User: The target is a TolC family protein from Rhodocytophaga: MPPSLKSFINSCLFLCLFIVQACTSDVEETQVLEAAQAYARQNSDIAVNIQAESILEDYARVKVTPKNPGEADEALMYLKKVKGRWEGISLGTGFSPEDYEKLGIPEKIR

The starting design is a 76-residue minibinder: MLEVEIEFDDGSSVFIRVKKLDDRYRVIIKLTNPEGRIKGFRSYIVEEDVPLGIPVSAFDDEDELREFAESLREYI

Structure prediction before any mutation:
Amino acid sequence: MPPSLKSFINSCLFLCLFIVQACTSDVEETQVLEAAQAYARQNSDIAVNIQAESILEDYARVKVTPKNPGEADEALMYLKKVKGRWEGISLGTGFSPEDYEKLGIPEKIR
Amino acid sequence: MLEVEIEFDDGSSVFIRVKKLDDRYRVIIKLTNPEGRIKGFRSYIVEEDVPLGIPVSAFDDEDELREFAESLREYI
């Protein structure tokens, strides 16, 4: 096998790994955002935009911004993956250290 | 499900909803100023024995839930 063909094959394998990793990451982020939208609809009357900020193991944090900025301050939502499904656990404009502990939110994602 | 909404004399308001789900409670708290802006918001799902600020007894007592809602006025 010529050296240039080996280098090309290795580069394609490396690119495929990036593509697979990016697809997997995009799928999980999509699942988190879908769960966040469902939680927001069930727990808020205002129209919002939701942006994923962090996904770490079985926890996620998203930013929730009112579509009309005069209606409310920006908020955070925490989600947990339970039995393979993402679900919201809290949406709020402020969280205390006690809130984080009682909700079971790991320090790394606070 | 218990739900209280208190409008104060200056037009500000507090809304609280507590809904029992199987083995958990879903709680929504919304504080709104006289201009209609939400100044405070919290929703969470908690197990029966892990209250966040609300006394557990208020989860099924409308009068107690209303008293708690009135106590939140100072945070608006």

Where do they meet?

Expert: The binder's fourth strand pairs with the target's backbone around Leu91 and Thr93. Its third strand faces target Gln42, Asn43 and Asp45, while a loop meets the target stretch from Pro69 to Asp73. All structures and binding effects here are computed, with nothing measured. Each variant makes one swap in the binder and is compared with the baseline, the best design so far.

User: Is the binder predicted to bind better with Arg42Lys, on the fourth strand?

Expert: Yes, better, and this becomes the baseline. Lysine keeps arginine's salt bridge to target Asp99 and its hydrogen bond to the target's Gly94 backbone. Contact with target Phe95 goes, as does a bond from binder Arg37 to target Gly70, so the contacts don't explain the gain.

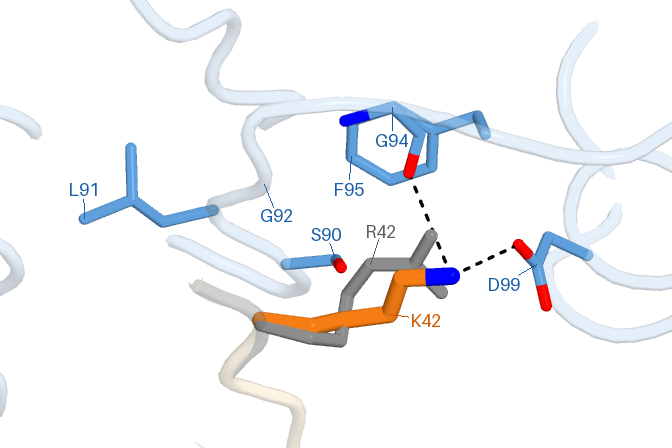
Arg42Lys near target Gly94, Phe95 and Asp99, with the old side chain gray, the new one orange and target residues blue. Here and below, any dashes link polar atoms that lie close in one sampled model; some don't hold up in repeat predictions, and the text doesn't count them.

User: Would Ser43Ile, next along the strand, help or hurt the interaction?

Expert: Hurt, the prediction says. Serine hydrogen-bonds to target Tyr39 through both side chain and backbone. Isoleucine rests against target Asn43 and Leu91 but loses Tyr39, and binder Ile45 loses its backbone pairing with target Ile89. A branched, nonpolar group probably crowds a spot suited to a small hydroxyl.

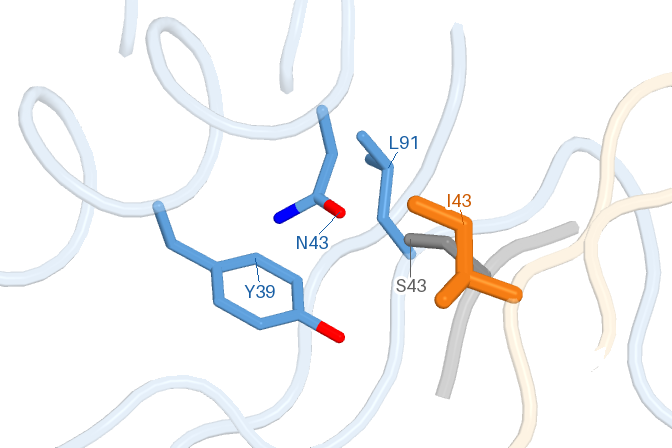
Ser43Ile with target Tyr39, Asn43 and Leu91.

User: With Ile45Met, is binding tightened or loosened?

Expert: Seemingly neither, as modelled. Methionine gives up isoleucine's contact with target Tyr39 but preserves the backbone bond to target Ile89. At this point on the fourth strand, the pairing may matter more than the side chain.

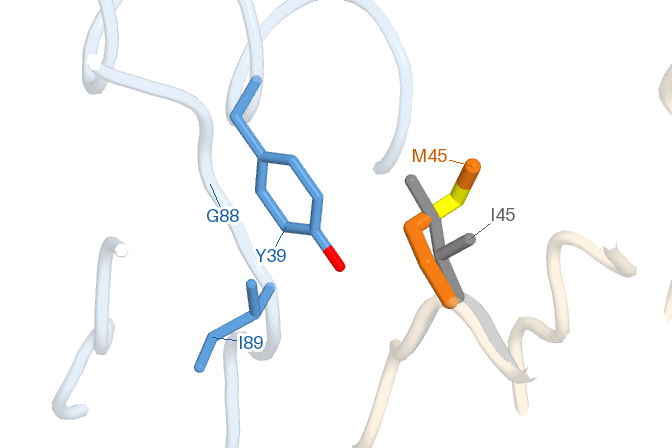
Ile45Met beside target Tyr39 and Ile89.

User: Is binding gained or reduced with Ile28Gln, on the third strand?

Expert: Reduced, by prediction, even though binder Arg24 picks up a salt bridge to target Glu87. Both side chains lie against target Asn43, so the contacts show no clear cause. Glutamine may bring an amide into the interface without a hydrogen-bond partner.

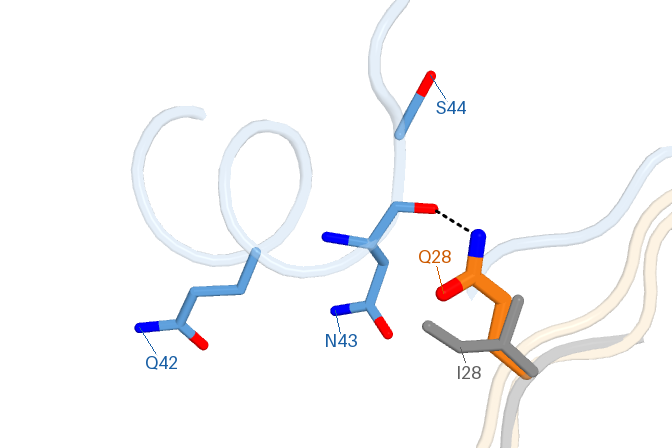
Ile28Gln near target Gln42, Asn43 and Ser44.

User: Does Lys42Gln improve predicted binding?

Expert: No, it's about the same. The salt bridge to target Asp99 disappears, but glutamine still bonds to the target's Gly94 backbone and now touches its Gly92. Binder Tyr44 also reaches target Leu103. A positive charge appears optional here.

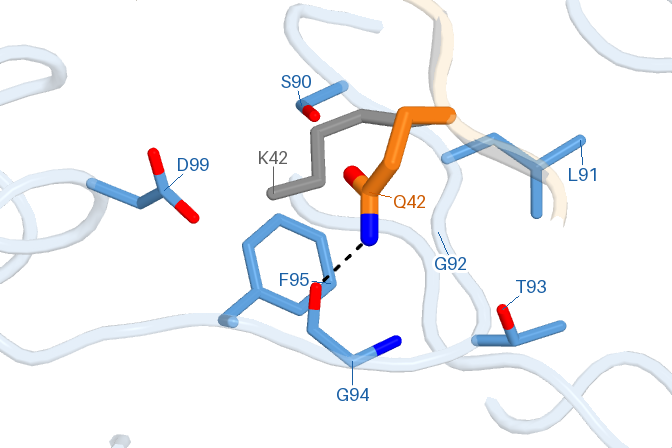
Lys42Gln with target Gly92, Gly94 and Asp99.

User: Would Phe41Trp, on the fourth strand, help or hurt?

Expert: It's predicted to hurt badly. Phenylalanine sits against target Asn43 and Leu91. Tryptophan keeps Leu91, spreads onto target Ser44, Ile46, Ala72, Ala75 and Thr93, and bonds to the target's Asp73 backbone. Those extra contacts may reflect a double ring wedged into too little space.

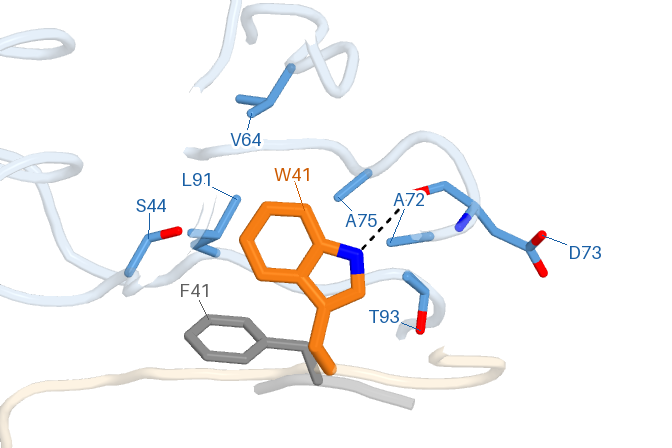
Phe41Trp among target Ser44, Ala72, Asp73, Leu91 and Thr93.

User: Does Ile28Val tighten or loosen binding?

Expert: Neither, going by the prediction. Valine is one carbon smaller but still meets target Asn43. Set beside the glutamine result, this suggests that a branched, nonpolar side chain suits the position, with some latitude in size.

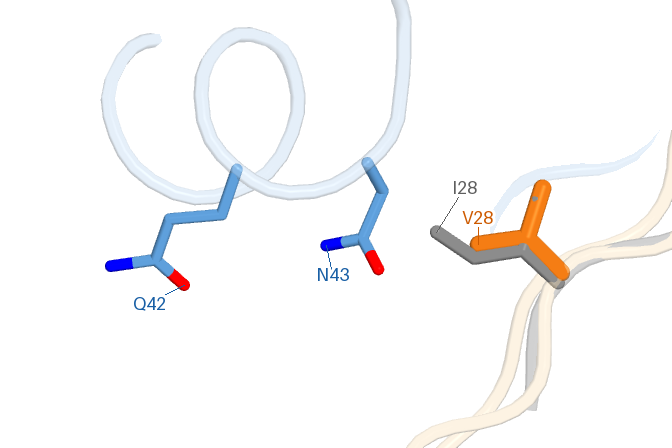
Ile28Val next to target Gln42 and Asn43.

User: Is binding gained or reduced with Phe41Met?

Expert: Predicted binding is reduced. Methionine retains the contact with target Leu91 and the backbone bonds to target Thr93, but no longer reaches target Asn43. A flexible chain probably fills this space less well than a flat ring.

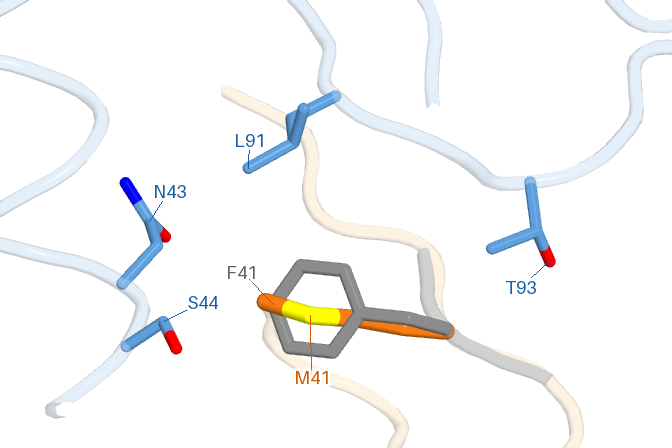
Phe41Met with target Asn43, Leu91 and Thr93.

User: Does the binder do better with Lys42Val?

Expert: No, it's expected to bind worse. Valine only grazes target Leu91 and Gly92, losing lysine's links to both Gly94 and Asp99. Binder Arg37 and Ser43 also shed some contacts. Since arginine, lysine and glutamine all reach the target's backbone, length and a polar tip seem to be what valine lacks.

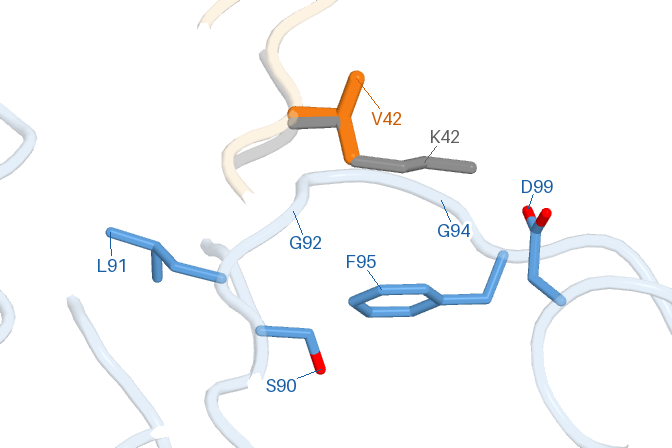
Lys42Val near target Leu91, Gly92, Gly94 and Asp99.

User: Would Leu52Gly, in the loop after the fourth strand, help or hurt?

Expert: Neither, really, in the prediction. Leucine leans on Lys102 and Leu103 in a target helix, whereas glycine hardly meets the target. Binder Tyr44 and Ile45 lose contacts too, yet the result holds, so this leucine probably contributes little.

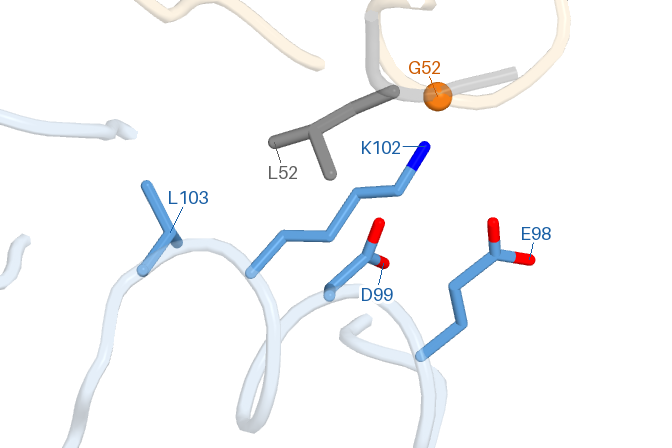
Leu52Gly beside target Asp99, Lys102 and Leu103.

User: With Arg26Lys, on the third strand, is binding tighter or looser?

Expert: It looks unchanged in the model. Arginine hydrogen-bonds to target Gln42, while lysine just brushes that residue and its neighbour Asn43. The bond seems dispensable, perhaps because water can satisfy the same groups.

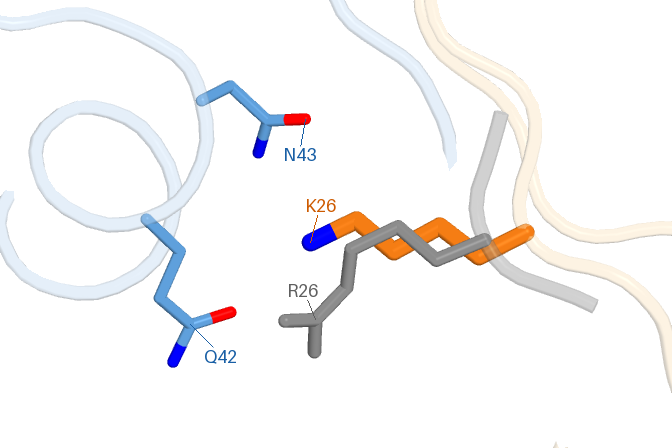
Arg26Lys facing target Gln42 and Asn43.

User: Is binding gained or reduced with Tyr44Met, on the fourth strand?

Expert: Neither; it's predicted to stay about level. Tyrosine lies on target Ser90, and its backbone bonds to target Tyr39. Methionine trades these for contacts with target Asp99 and Leu103, which may compensate.

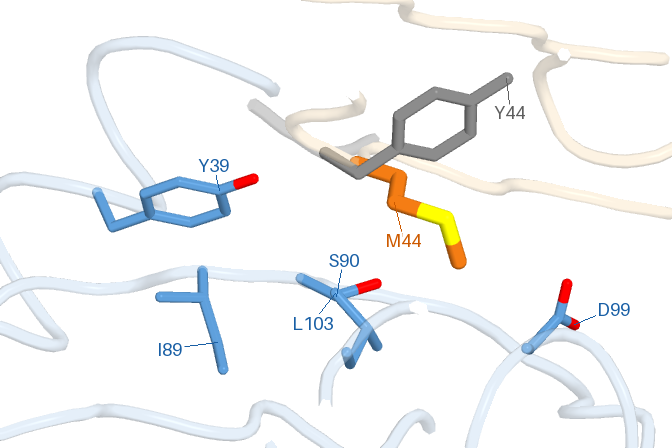
Tyr44Met with target Tyr39, Ser90, Asp99 and Leu103.

User: Does the binder bind better with Phe41Tyr?

Expert: Yes, predicted binding improves, and tyrosine joins Lys42 in the baseline. The ring stays on target Leu91, the backbone bonds to target Thr93 persist, and the added hydroxyl bonds to the target's Asn43 backbone. That plausibly explains the gain. The bridge from binder Arg24 to target Glu87 also appears, but it accompanies Ile28Gln and Phe41Met too, making it a weaker explanation.

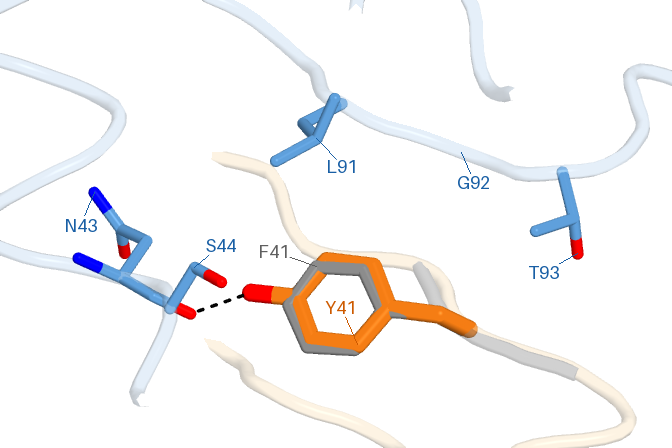
Phe41Tyr among target Asn43, Leu91 and Thr93.

User: Would Leu52Ile help or hurt?

Expert: Neither, as computed. Isoleucine keeps leucine's contacts with target Lys102 and Leu103 and adds Asp99. As with glycine, the outcome suggests that this loop position is tolerant.

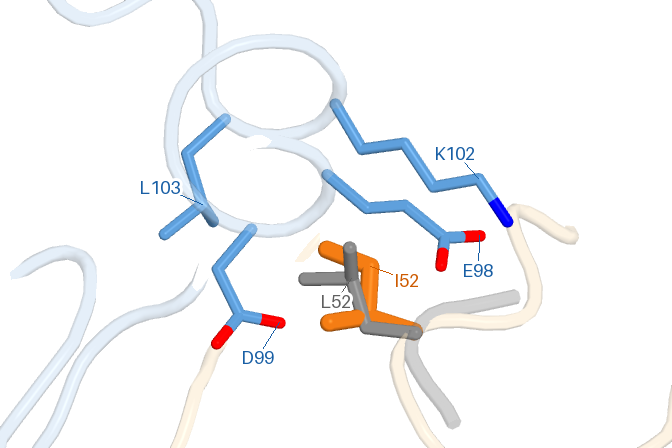
Leu52Ile against target Asp99, Lys102 and Leu103.

User: With Tyr41 now in place, does Arg26Lys tighten or loosen binding?

Expert: Again the prediction shows neither. Lysine exchanges arginine's hydrogen bond to target Gln42 for one to target Asn43, and the binder's bridge to target Glu87 drops out. The two long, positive side chains appear interchangeable here.

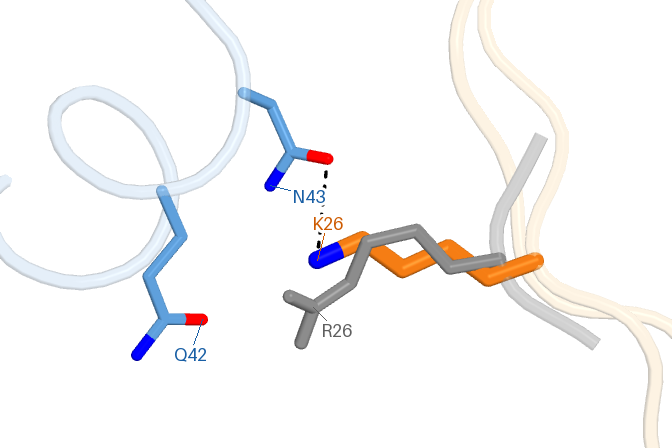
Arg26Lys alongside target Gln42 and Asn43.

User: Is binding gained or reduced with Tyr44Leu?

Expert: Reduced, according to the model. Leucine loses tyrosine's hold on target Tyr39 and Ser90, and binder Ile45 parts from target Tyr39 and Ile89. A new salt bridge from binder Asp49 to target Lys102 doesn't rescue it. Unlike methionine, leucine finds no replacement surface, perhaps because it has less reach.

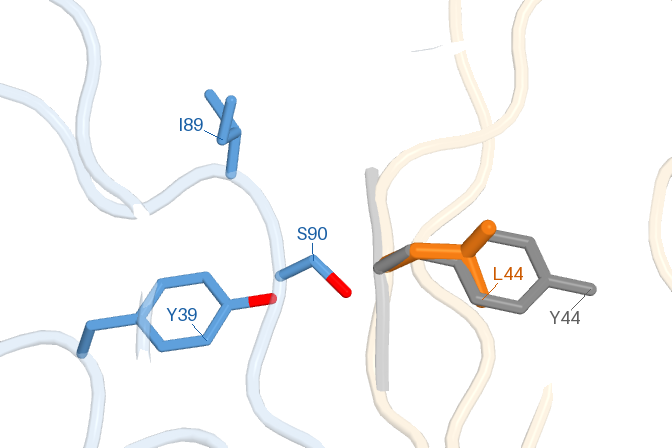
Tyr44Leu near target Tyr39, Ile89 and Ser90.

User: Does the binder bind better with Arg26Asn?

Expert: Yes, far better by prediction, and this variant becomes the baseline. Asparagine leaves target Gln42 and hydrogen-bonds to target Asn43. Binder Arg17 now bonds to the target's Gln42 backbone, and binder Ile38 meets target Ile46. Lysine can also bond to Asn43 without any benefit, so that bond alone is an unlikely cause. A short, neutral side chain may let its neighbours settle against the target.

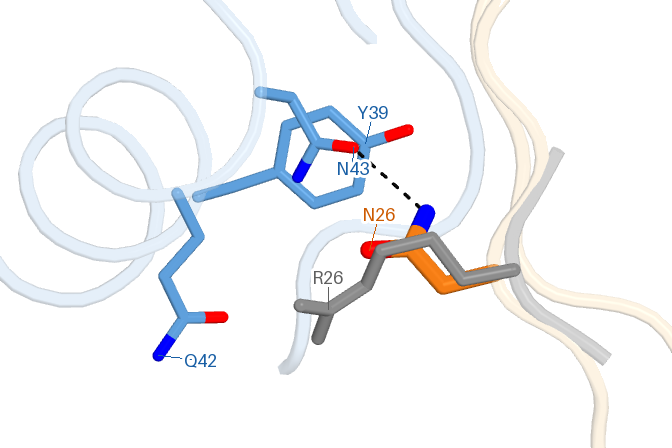
Arg26Asn with target Tyr39, Gln42 and Asn43.

User: Would Arg37Phe, in the loop before the fourth strand, help or hurt?

Expert: Neither, really, is the prediction. Arginine forms a salt bridge with target Asp73 and bonds to the target's Pro69 backbone. Phenylalanine loses both but lies along the target from Gly70 to Asp73, so broader surface contact may stand in for the polar links.

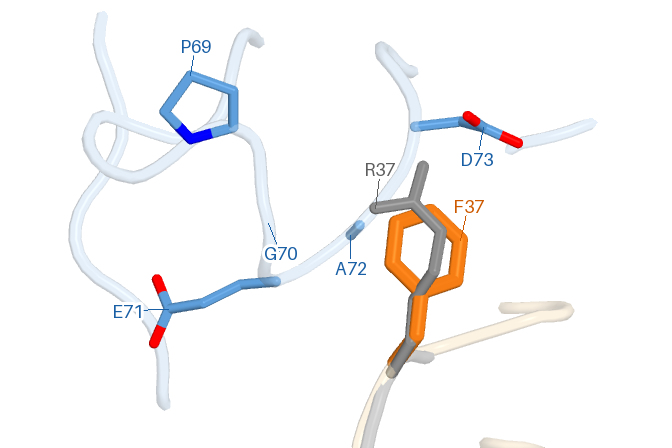
Arg37Phe along target Pro69 through Asp73.

User: With Tyr41Lys, is binding tightened or loosened?

Expert: Greatly loosened, by the look of the prediction. Lysine keeps the bond to the target's Asn43 backbone, adds one to target Ser44 and forms a salt bridge with target Asp45. However, it loses tyrosine's contact with target Leu91. The new polar links probably cannot repay removing the ring and taking a charge out of water.

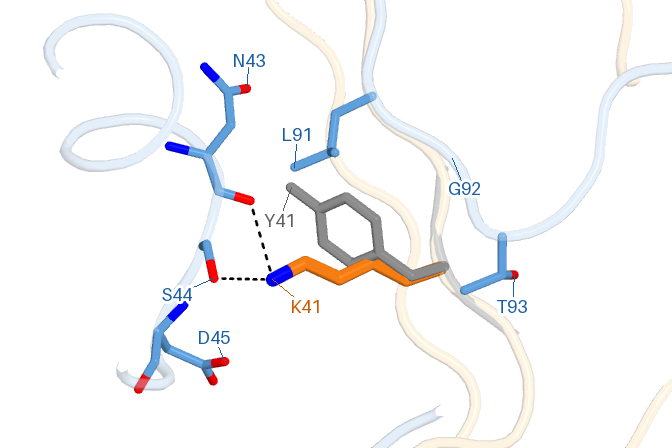
Tyr41Lys among target Asn43, Ser44, Asp45 and Leu91.

User: Which design comes out best overall?

Expert: The one carrying Arg42Lys, Phe41Tyr and Arg26Asn. It is predicted to bind far better than the starting design, and its interface is modelled with confidence.

Its sequence is: MLEVEIEFDDGSSVFIRVKKLDDRYNVIIKLTNPEGRIKGYKSYIVEEDVPLGIPVSAFDDEDELREFAESLREYI

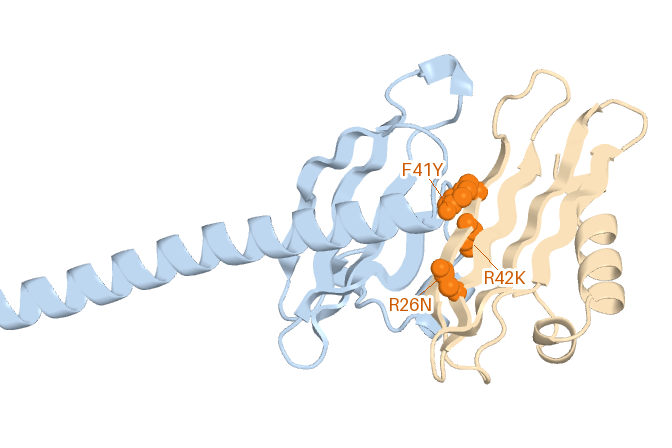
The whole final complex, with the target pale blue, the binder pale orange and side chains that differ from the start as orange spheres.

User: So what does this target want from a binder?

Expert: The predictions favor a strand paired with target Ile89, Leu91 and Thr93, running through binder positions 41 to 45. Position 41 is especially selective, preferring tyrosine, with its ring on target Leu91 and its hydroxyl at the target's Asn43 backbone. Position 42 suits a long side chain with a polar tip, such as lysine or glutamine, facing target Gly94 and Asp99. Position 43 favors serine beside target Tyr39, and position 44 takes tyrosine or methionine.

On the neighbouring binder strand, facing target Asn43, the predictions favor a short, neutral asparagine at 26 and a branched, nonpolar isoleucine or valine at 28. Binder positions 37, 45 and 52 tolerate the swaps tried.

The same predictions argue against tryptophan, lysine or methionine at 41, valine at 42, isoleucine at 43, leucine at 44 and glutamine at 28. Extra contacts or salt bridges alone are a poor guide here, and side chains that fit the space while preserving the strand pairing tend to fare better.